The target is a Nonomuraea protein of peptidase inhibitor family I36, or possibly one domain of it. The site is a surface of strands, bordered by loops and a short helix, that mixes aromatic, small polar and charged side chains.

Target sequence: MNLSRSTAVALAAIAMTGPLLSTAGPAAARSASAWNCTSLSGSSDSTSDKGGRDVWAECHKGNEWVRAYFRAYKETLELEDHHGSDPNSVVAYLTVAGVGTARFEGAGLRDRSYDEGKAVSVKVCTSDSSTKVCHTQGGGRT

The starting design is a 66-residue minibinder: DDDDLERLLSEFKAFELSFQRLFEQFIQSGGDEETLENLISFSKSFRERMGDKMEKYLKSLKKKLQ

Modelled complex:
């Protein structure tokens, strides 16, 4: 069996667009009661910023999710908040080596200017409450 | 514009990595219902977020091509 990277990408794209996964009825009885963060967070080389690395921290509970996504290209931080059952806003922290940590609250796209080659990590929290779930993901680079 | 393309491409790259991990969990669990639901929920959320980004990019490309 010869599986290439192109084949794996094509399979993922097909699964992504198909209604093949629409039969989720039995899973409703096991509704997600816990946030899943680690499997959905990661880092990778930037597509357009040679030497830079993107990093994202993402957490899901069923159909609700939050994400903080640092992209080395133009050094943007994108926060997304699809946690409608909690009125508190998503919170994220962007840590850049040699600069420090900045806190962001609420969905939005932010631009910051940093020197190249600095290690980056992001932390996303589902809210700013005592029941929040947070995940920190490293591996980014300006 | 080029910013829209970067965001679109980075979304596909992140999806590939996360979906692969969820699929591996599903296989390793022997087809557990919980891991299957994680795949389904993640795929639905990706479809929703990608629709907007894809449309933005294609509209910007249409403007450039006349």
């Amino acid at each position: 069996m010869n599986l290439s990277r192109s084949t794996a990408v094509a399979l993922a794209a097909i699964a992504m667009t198909g209604p093949l996964l629409s039969t989720a009825g039995p899973a409703a009885a096991r509704s997600a009661s816990a946030w899943n963060c680690t499997s959905l967070s990661g880092s990778s080389d930037s597509t357009s910023d040679k030497g830079g690395r993107d990093v994202w921290a993402e957490c899901h509970k069923g159909n609700e999710w939050v994400r903080a996504y640092f992209r080395a290209y133009k050094e943007t931080l994108e926060l997304e908040d699809h946690h409608g059952s909690d009125p508190n806003s998503v919170v994220a922290y962007l840590t850049v080596a040699g600069v420090g940590t900045a806190r962001f609250e609420g969905a939005g796209l932010r631009d910051r200017s940093y020197d190249e080659g600095k290690a980056v990590s992001v932390k996303v929290c589902t809210s700013d409450s005592s029941t929040k779930v947070c995940h920190t993901q490293g591996g980014g680079r300006t | 514009d080029d910013d829209d393309l970067e965001r679109l491409l980075s979304e596909f790259k992140a999806f590939e990595l996360s979906f692969q991990r969820l699929f591996e969990q599903f296989i390793q669990s022997g087809g557990d219902e919980e891991t299957l639901e994680n795949l389904i929920s993640f795929s639905k959320s990706f479809r929703e977020r990608m629709g907007d980004k894809m449309e933005k990019y294609l509209k910007s490309l249409k403007k450039k091509l006349q």

Every structure and binding outcome described here is a computational prediction, not a measurement. The binder's first helix runs from target Y73 and K74, across Y69 and W56, to S39 and L40. Its second helix lies over target W65 and beside a charged cluster formed by R67, R71, E78 and E80. Each variant is made from the current lead, initially the starting design.

If R7M is made, the binder is predicted to bind the target better. In the first helix, both the arginine and the methionine rest against target R71, although the pose shifts. Methionine probably helps by preserving that packing without placing one positive charge beside another. This variant becomes the current lead.

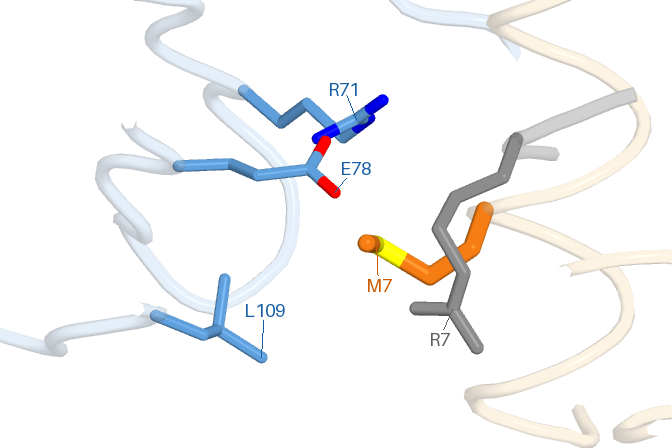
R7M is shown near target R71, E78 and L109, with the old side chain gray, the new one orange and target residues blue. Each close-up shows one of several predicted models, with close polar atoms joined by dashes; some don't hold up in repeat predictions, and the text doesn't count them.

The binder bearing E6V, S10A, F19Y and S43N is predicted to engage the target far less tightly than the current lead does. In the lead, binder E6 hydrogen-bonds to target S48, and binder S10 to target R71, while the other mutated residues make no lasting contact. The variant cannot be placed reliably. Valine and alanine cannot form those side-chain bonds, a plausible cause, but no mutation is isolated.

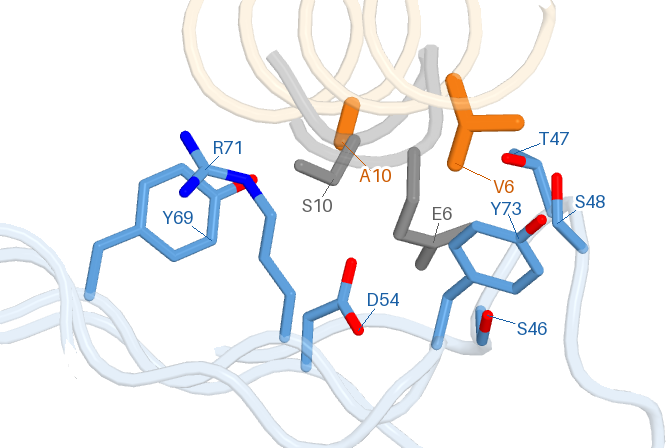
E6V and S10A are shown with target S48, Y69, R71 and Y73.

The complex between the target and the E6A, M7Q, E37D and R47K variant is modelled as far weaker than that of the current lead. Binder A6 still meets target Y73 but has no bond to S48, and binder Q7 only grazes target R71 and L109. The second-helix mutations give up peripheral contacts, and binder K13 loses its bond to the target D45 backbone. A loosened first helix may account for the decline.

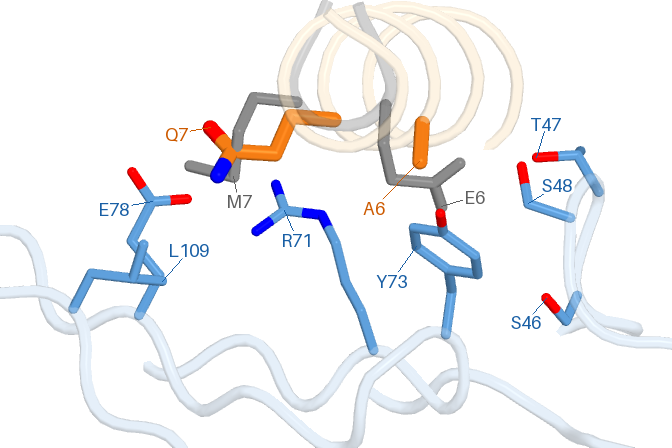
E6A and M7Q are shown with target S48, R71, Y73 and L109.

Relative to the current lead, E16K, S41N, F42N and E48I make the design a better predicted binder. In the second helix, I48 packs against target W65, which the glutamate only brushed, and a nonpolar side chain suits that indole ring. Binder N41 retains the bond to the target G62 backbone, N42 stays against target L40, and K16 makes no lasting contact. As the pose shifts, binder M7 reaches target L109, binder K44 bonds to target N63, and binder R49 pairs with target E80. The credit cannot be divided, and all four mutations are carried forward.

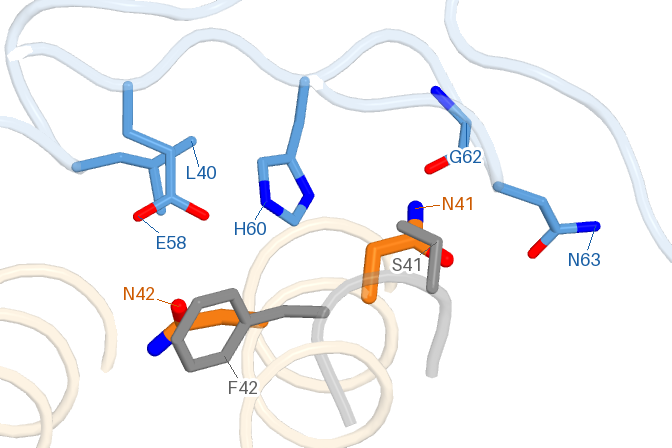
S41N and F42N are shown with target L40, H60, G62 and N63.

If D2V, F15M, R21H and I40V are made, the binder is expected to bind far worse. Binder R21 hydrogen-bonds to the backbone of target T38 and S41, whereas the shorter histidine merely lies against target S39. Binder V2 and V40 gain packing on target Y73 and M16, but the shifted pose separates binder M7 from target L109 and binder N41 from target G62. The lost backbone bonds are one likely contributor.

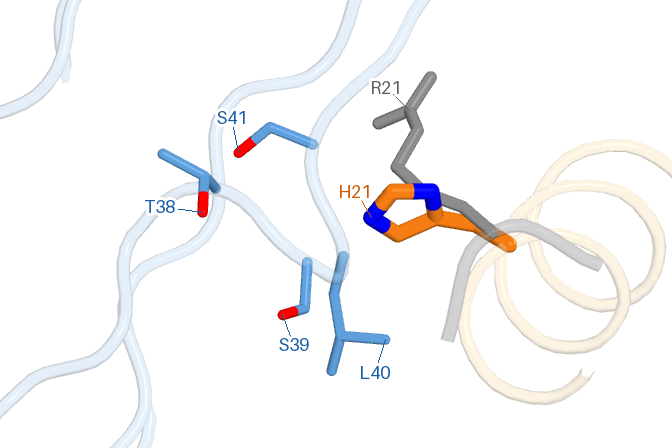
R21H is shown with target T38, S39, L40 and S41.

The binder bearing L9F, E11D, L39I and I48E is computed to engage the target far less tightly than the current lead does. No dependable pose emerges, so only the old contacts offer clues. Binder E11 forms salt bridges with target R67 and R71, which a shorter aspartate may struggle to reach, and I48E removes a nonpolar partner of target W65. Binder L9 and L39 have little or no target contact, though their mutations may also matter.

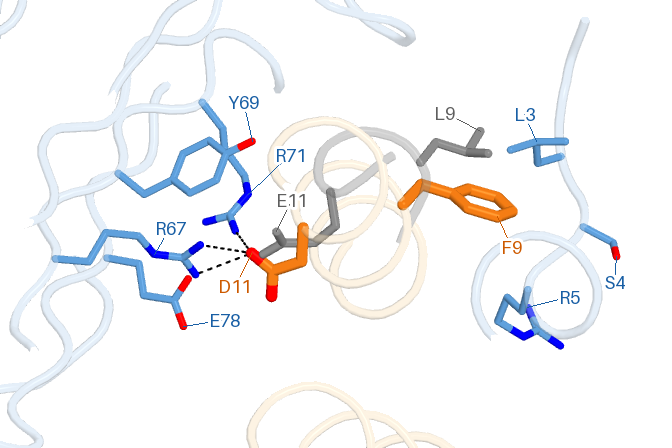
E11D and L9F are shown with target R67, Y69, R71 and E78.

The complex with the R21L and S43V variant is predicted to be less tight than that of the current lead. Binder L21 keeps the packing against target S39 but cannot hydrogen-bond to the target T38 and S41 backbone. Binder position 43 has no stable contact before or after. Together with the histidine variant, this suggests that position 21 benefits from arginine's reach and hydrogen-bond donors, although neither variant changes it alone.

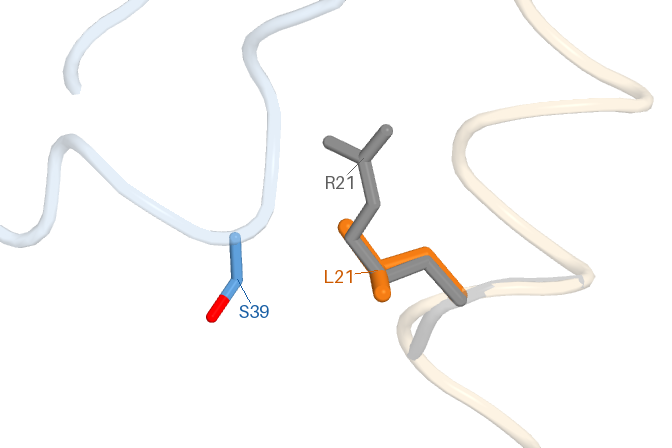
R21L is shown beside target S39, with the old binder laid onto the new pose.

Relative to the current lead, M7E makes the design a poorer binder in the prediction. Methionine contacts target R71 and L109, while glutamate keeps only the R71 packing and sits near target E78 in a shifted pose. An acid might seem a natural partner for R71, but no salt bridge appears. Repulsion from E78 and the lost nonpolar contact probably outweigh any attraction.

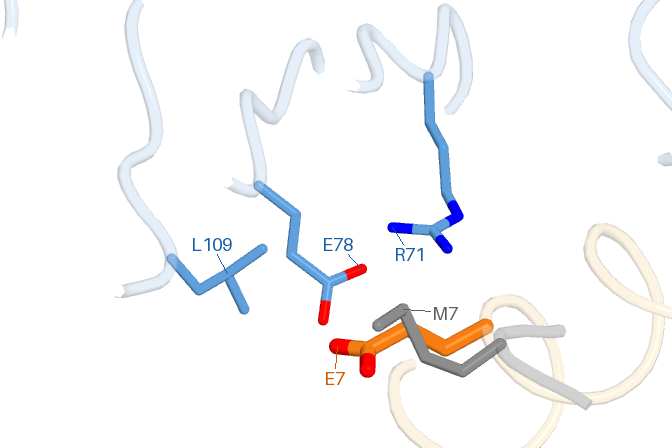
M7E is shown with target R71, E78 and L109.

If K13E is made, the binder is predicted to bind worse. Binder K13 lies along target S44 and hydrogen-bonds to target T47 and the D45 backbone. Glutamate only rests against T47, and the pose moves, drawing binder L17 away from target W56. This stretch of the target appears to prefer a donor such as the lysine amine, which a carboxylate cannot replace.

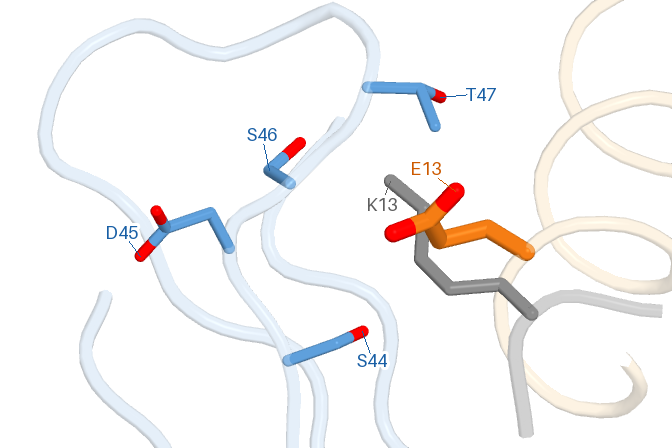
K13E is shown with target S44, D45, S46 and T47.

The binder bearing K13L and F15L is modelled as engaging the target far less tightly than the current lead does. Binder L13 only skims target S44, D45 and T47, again without lysine's hydrogen bonds, and the pose shifts. Binder position 15 has no stable target contact in either form. F15L may deepen the loss through the binder's own packing, but the contacts cannot establish this.

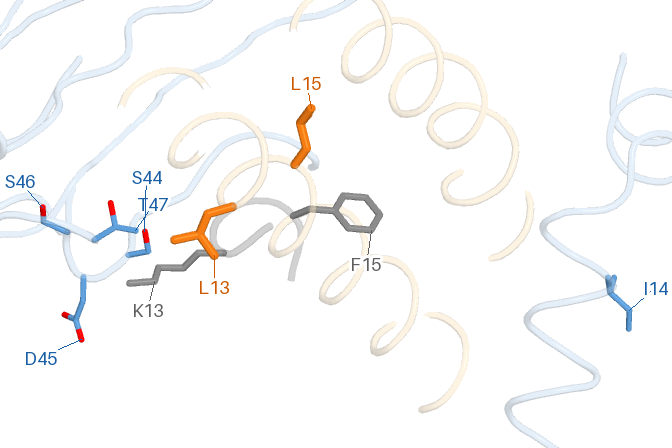
K13L and F15L are shown with target I14, S44, D45 and T47.

The complex with the F19D, I40V, K44E and K53T variant is predicted to be far weaker than that of the current lead. Its pose is too uncertain to interpret. In the lead, binder K44 bonds to target N63 and binder K53 forms a salt bridge with target E78, so replacing these lysines may be costly. Exchanging the hydrophobic binder F19 for a charge could also disturb the fold.

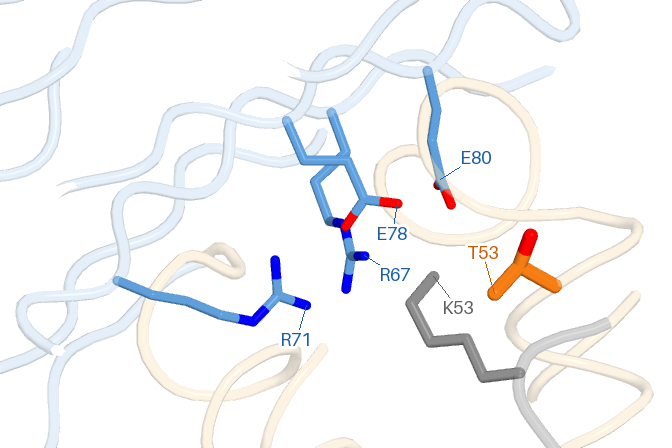
K53T is shown with target R67, R71, E78 and E80, with the variant laid onto the earlier design's pose.

Relative to the current lead, S43D alone makes the design a far poorer predicted binder. Binder S43 has no persistent target contact and the variant finds no reliable placement, so the contacts do not explain the result. A new negative charge might unsettle the second helix or its approach to the target.

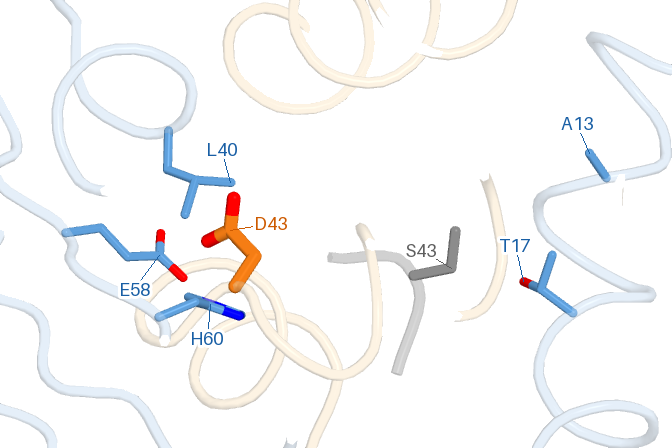
S43D is shown with target L40, E58 and H60, with the variant laid onto the earlier design's pose.

If K53Y is made, the binder is expected to bind worse. Binder K53 pairs with target E78 while lying near the like charges of target R67 and R71. Tyrosine packs against E78 and hydrogen-bonds to it, and the pose shifts, breaking the bond from binder K44 to target N63. The salt bridge seems to be worth more than relief from the nearby arginines.

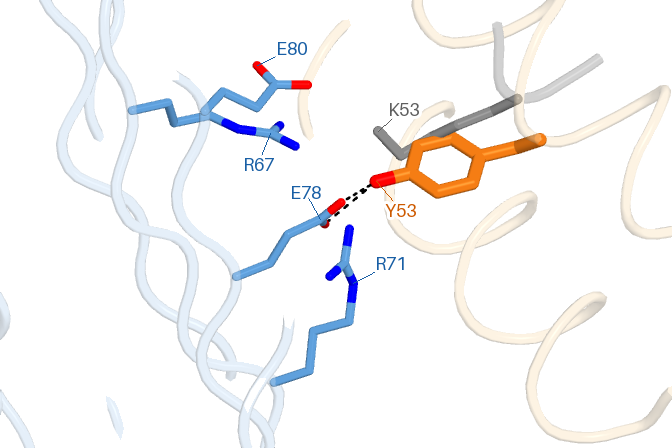
K53Y is shown with target R67, R71, E78 and E80.

The binder bearing Q25D, N38A, N41D and S45A is predicted to engage the target about as tightly as the current lead does. Binder D25 loses the hydrogen bond to target S39, and binder D41 trades the bond to target G62 for added packing on H60. Binder A45 still meets target W65, while position 38 remains marginal. These bonds appear dispensable or compensated, and the lead is unchanged.

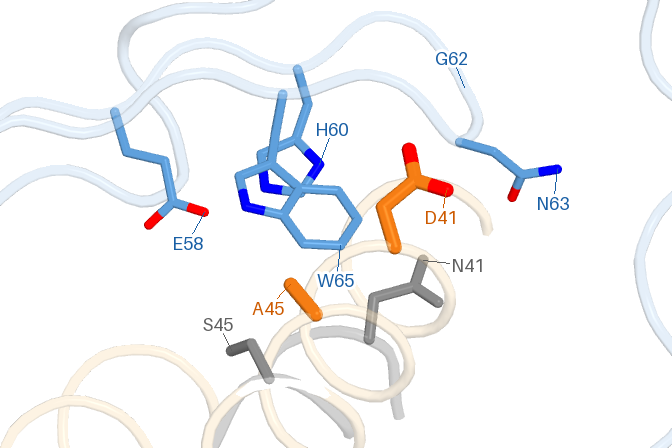
N41D and S45A are shown with target H60, G62 and W65.

The complex with the L17I and S18Q variant is computed to be tighter than that of the current lead. Binder I17 packs against target W56 just as leucine does. Binder S18 hardly reaches target S39, whereas the longer glutamine lies against target L40 and hydrogen-bonds to both its backbone and target E58. These additions are the likelier source of the gain, though the mutations are not separated. Binder K13 loses its bond to target T47 but keeps the one to D45. Both mutations are carried forward.

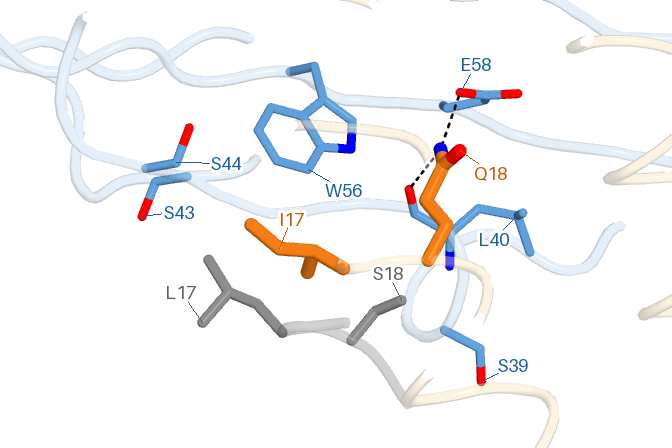
L17I and S18Q are shown with target S39, L40, W56 and E58.

Relative to the current lead, Q25D makes the design a roughly equivalent predicted binder. Here glutamine and aspartate both hydrogen-bond to target S39, whose hydroxyl can partner either an amide or a carboxylate. The mutation is not retained.

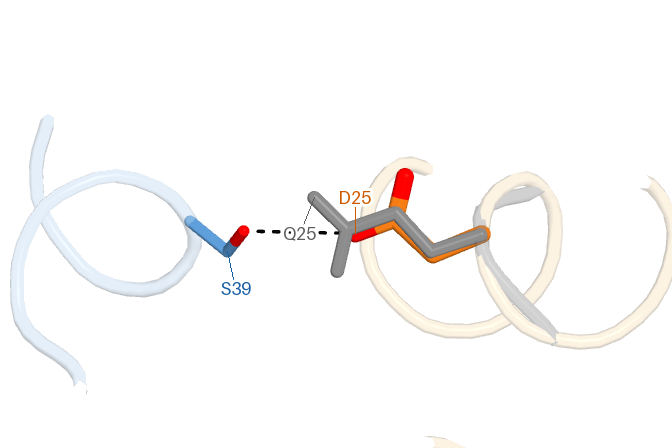
Q25D is shown beside target S39, with the old binder laid onto the new pose.

If K53Y is made in the current lead, which now carries I17 and Q18, the binder is again predicted to bind worse. Tyrosine replaces the salt bridge to target E78 with a hydrogen bond, and binder M7 loses contact with target L109. The same outcome in two backgrounds supports a preference for positive charge here, and lysine stays.

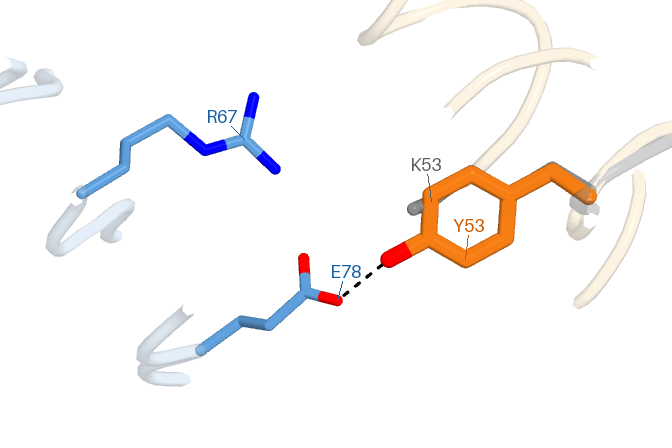
K53Y is shown with target R67 and E78, with the old binder laid onto the new pose.

The best design overall carries R7M, E16K, L17I, S18Q, S41N, F42N and E48I. It is predicted to bind far better than the starting design, with a confidently modelled interface.

Final sequence: DDDDLEMLLSEFKAFKIQFQRLFEQFIQSGGDEETLENLINNSKSFRIRMGDKMEKYLKSLKKKLQ

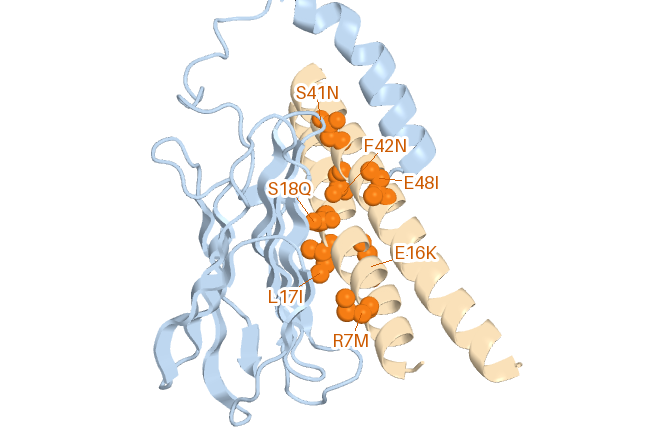
The final complex is shown with the target pale blue, the binder pale orange and the side chains that differ from the start as orange spheres.

On the binder's first helix, the predictions favor a nonpolar methionine at position 7, against target R71 and L109, and long hydrogen-bond donors that reach the target backbone: K13 to D45, Q18 to L40, and R21 to S39 and S41. Binder A14 and I17 cover target W56. Binder E6, S10 and E11 supply polar contacts to target S48, R67 and R71, although their individual importance is untested. On the second helix, the favored design places hydrophobic I48 on target W65 and directs the positive R49 and K53 toward target E58, E78 and E80.

Binder position 25 tolerates aspartate, and positions 38, 41 and 45 tolerate the changes made together with it. The predictions disfavor acids at binder positions 7, 13 and 43, tyrosine at 53, and variants that give up the backbone bonds of K13 or R21. Every variant that replaces binder F15 or F19 also fares far worse, always alongside other mutations, so a residue without target contacts should not be assumed free to change.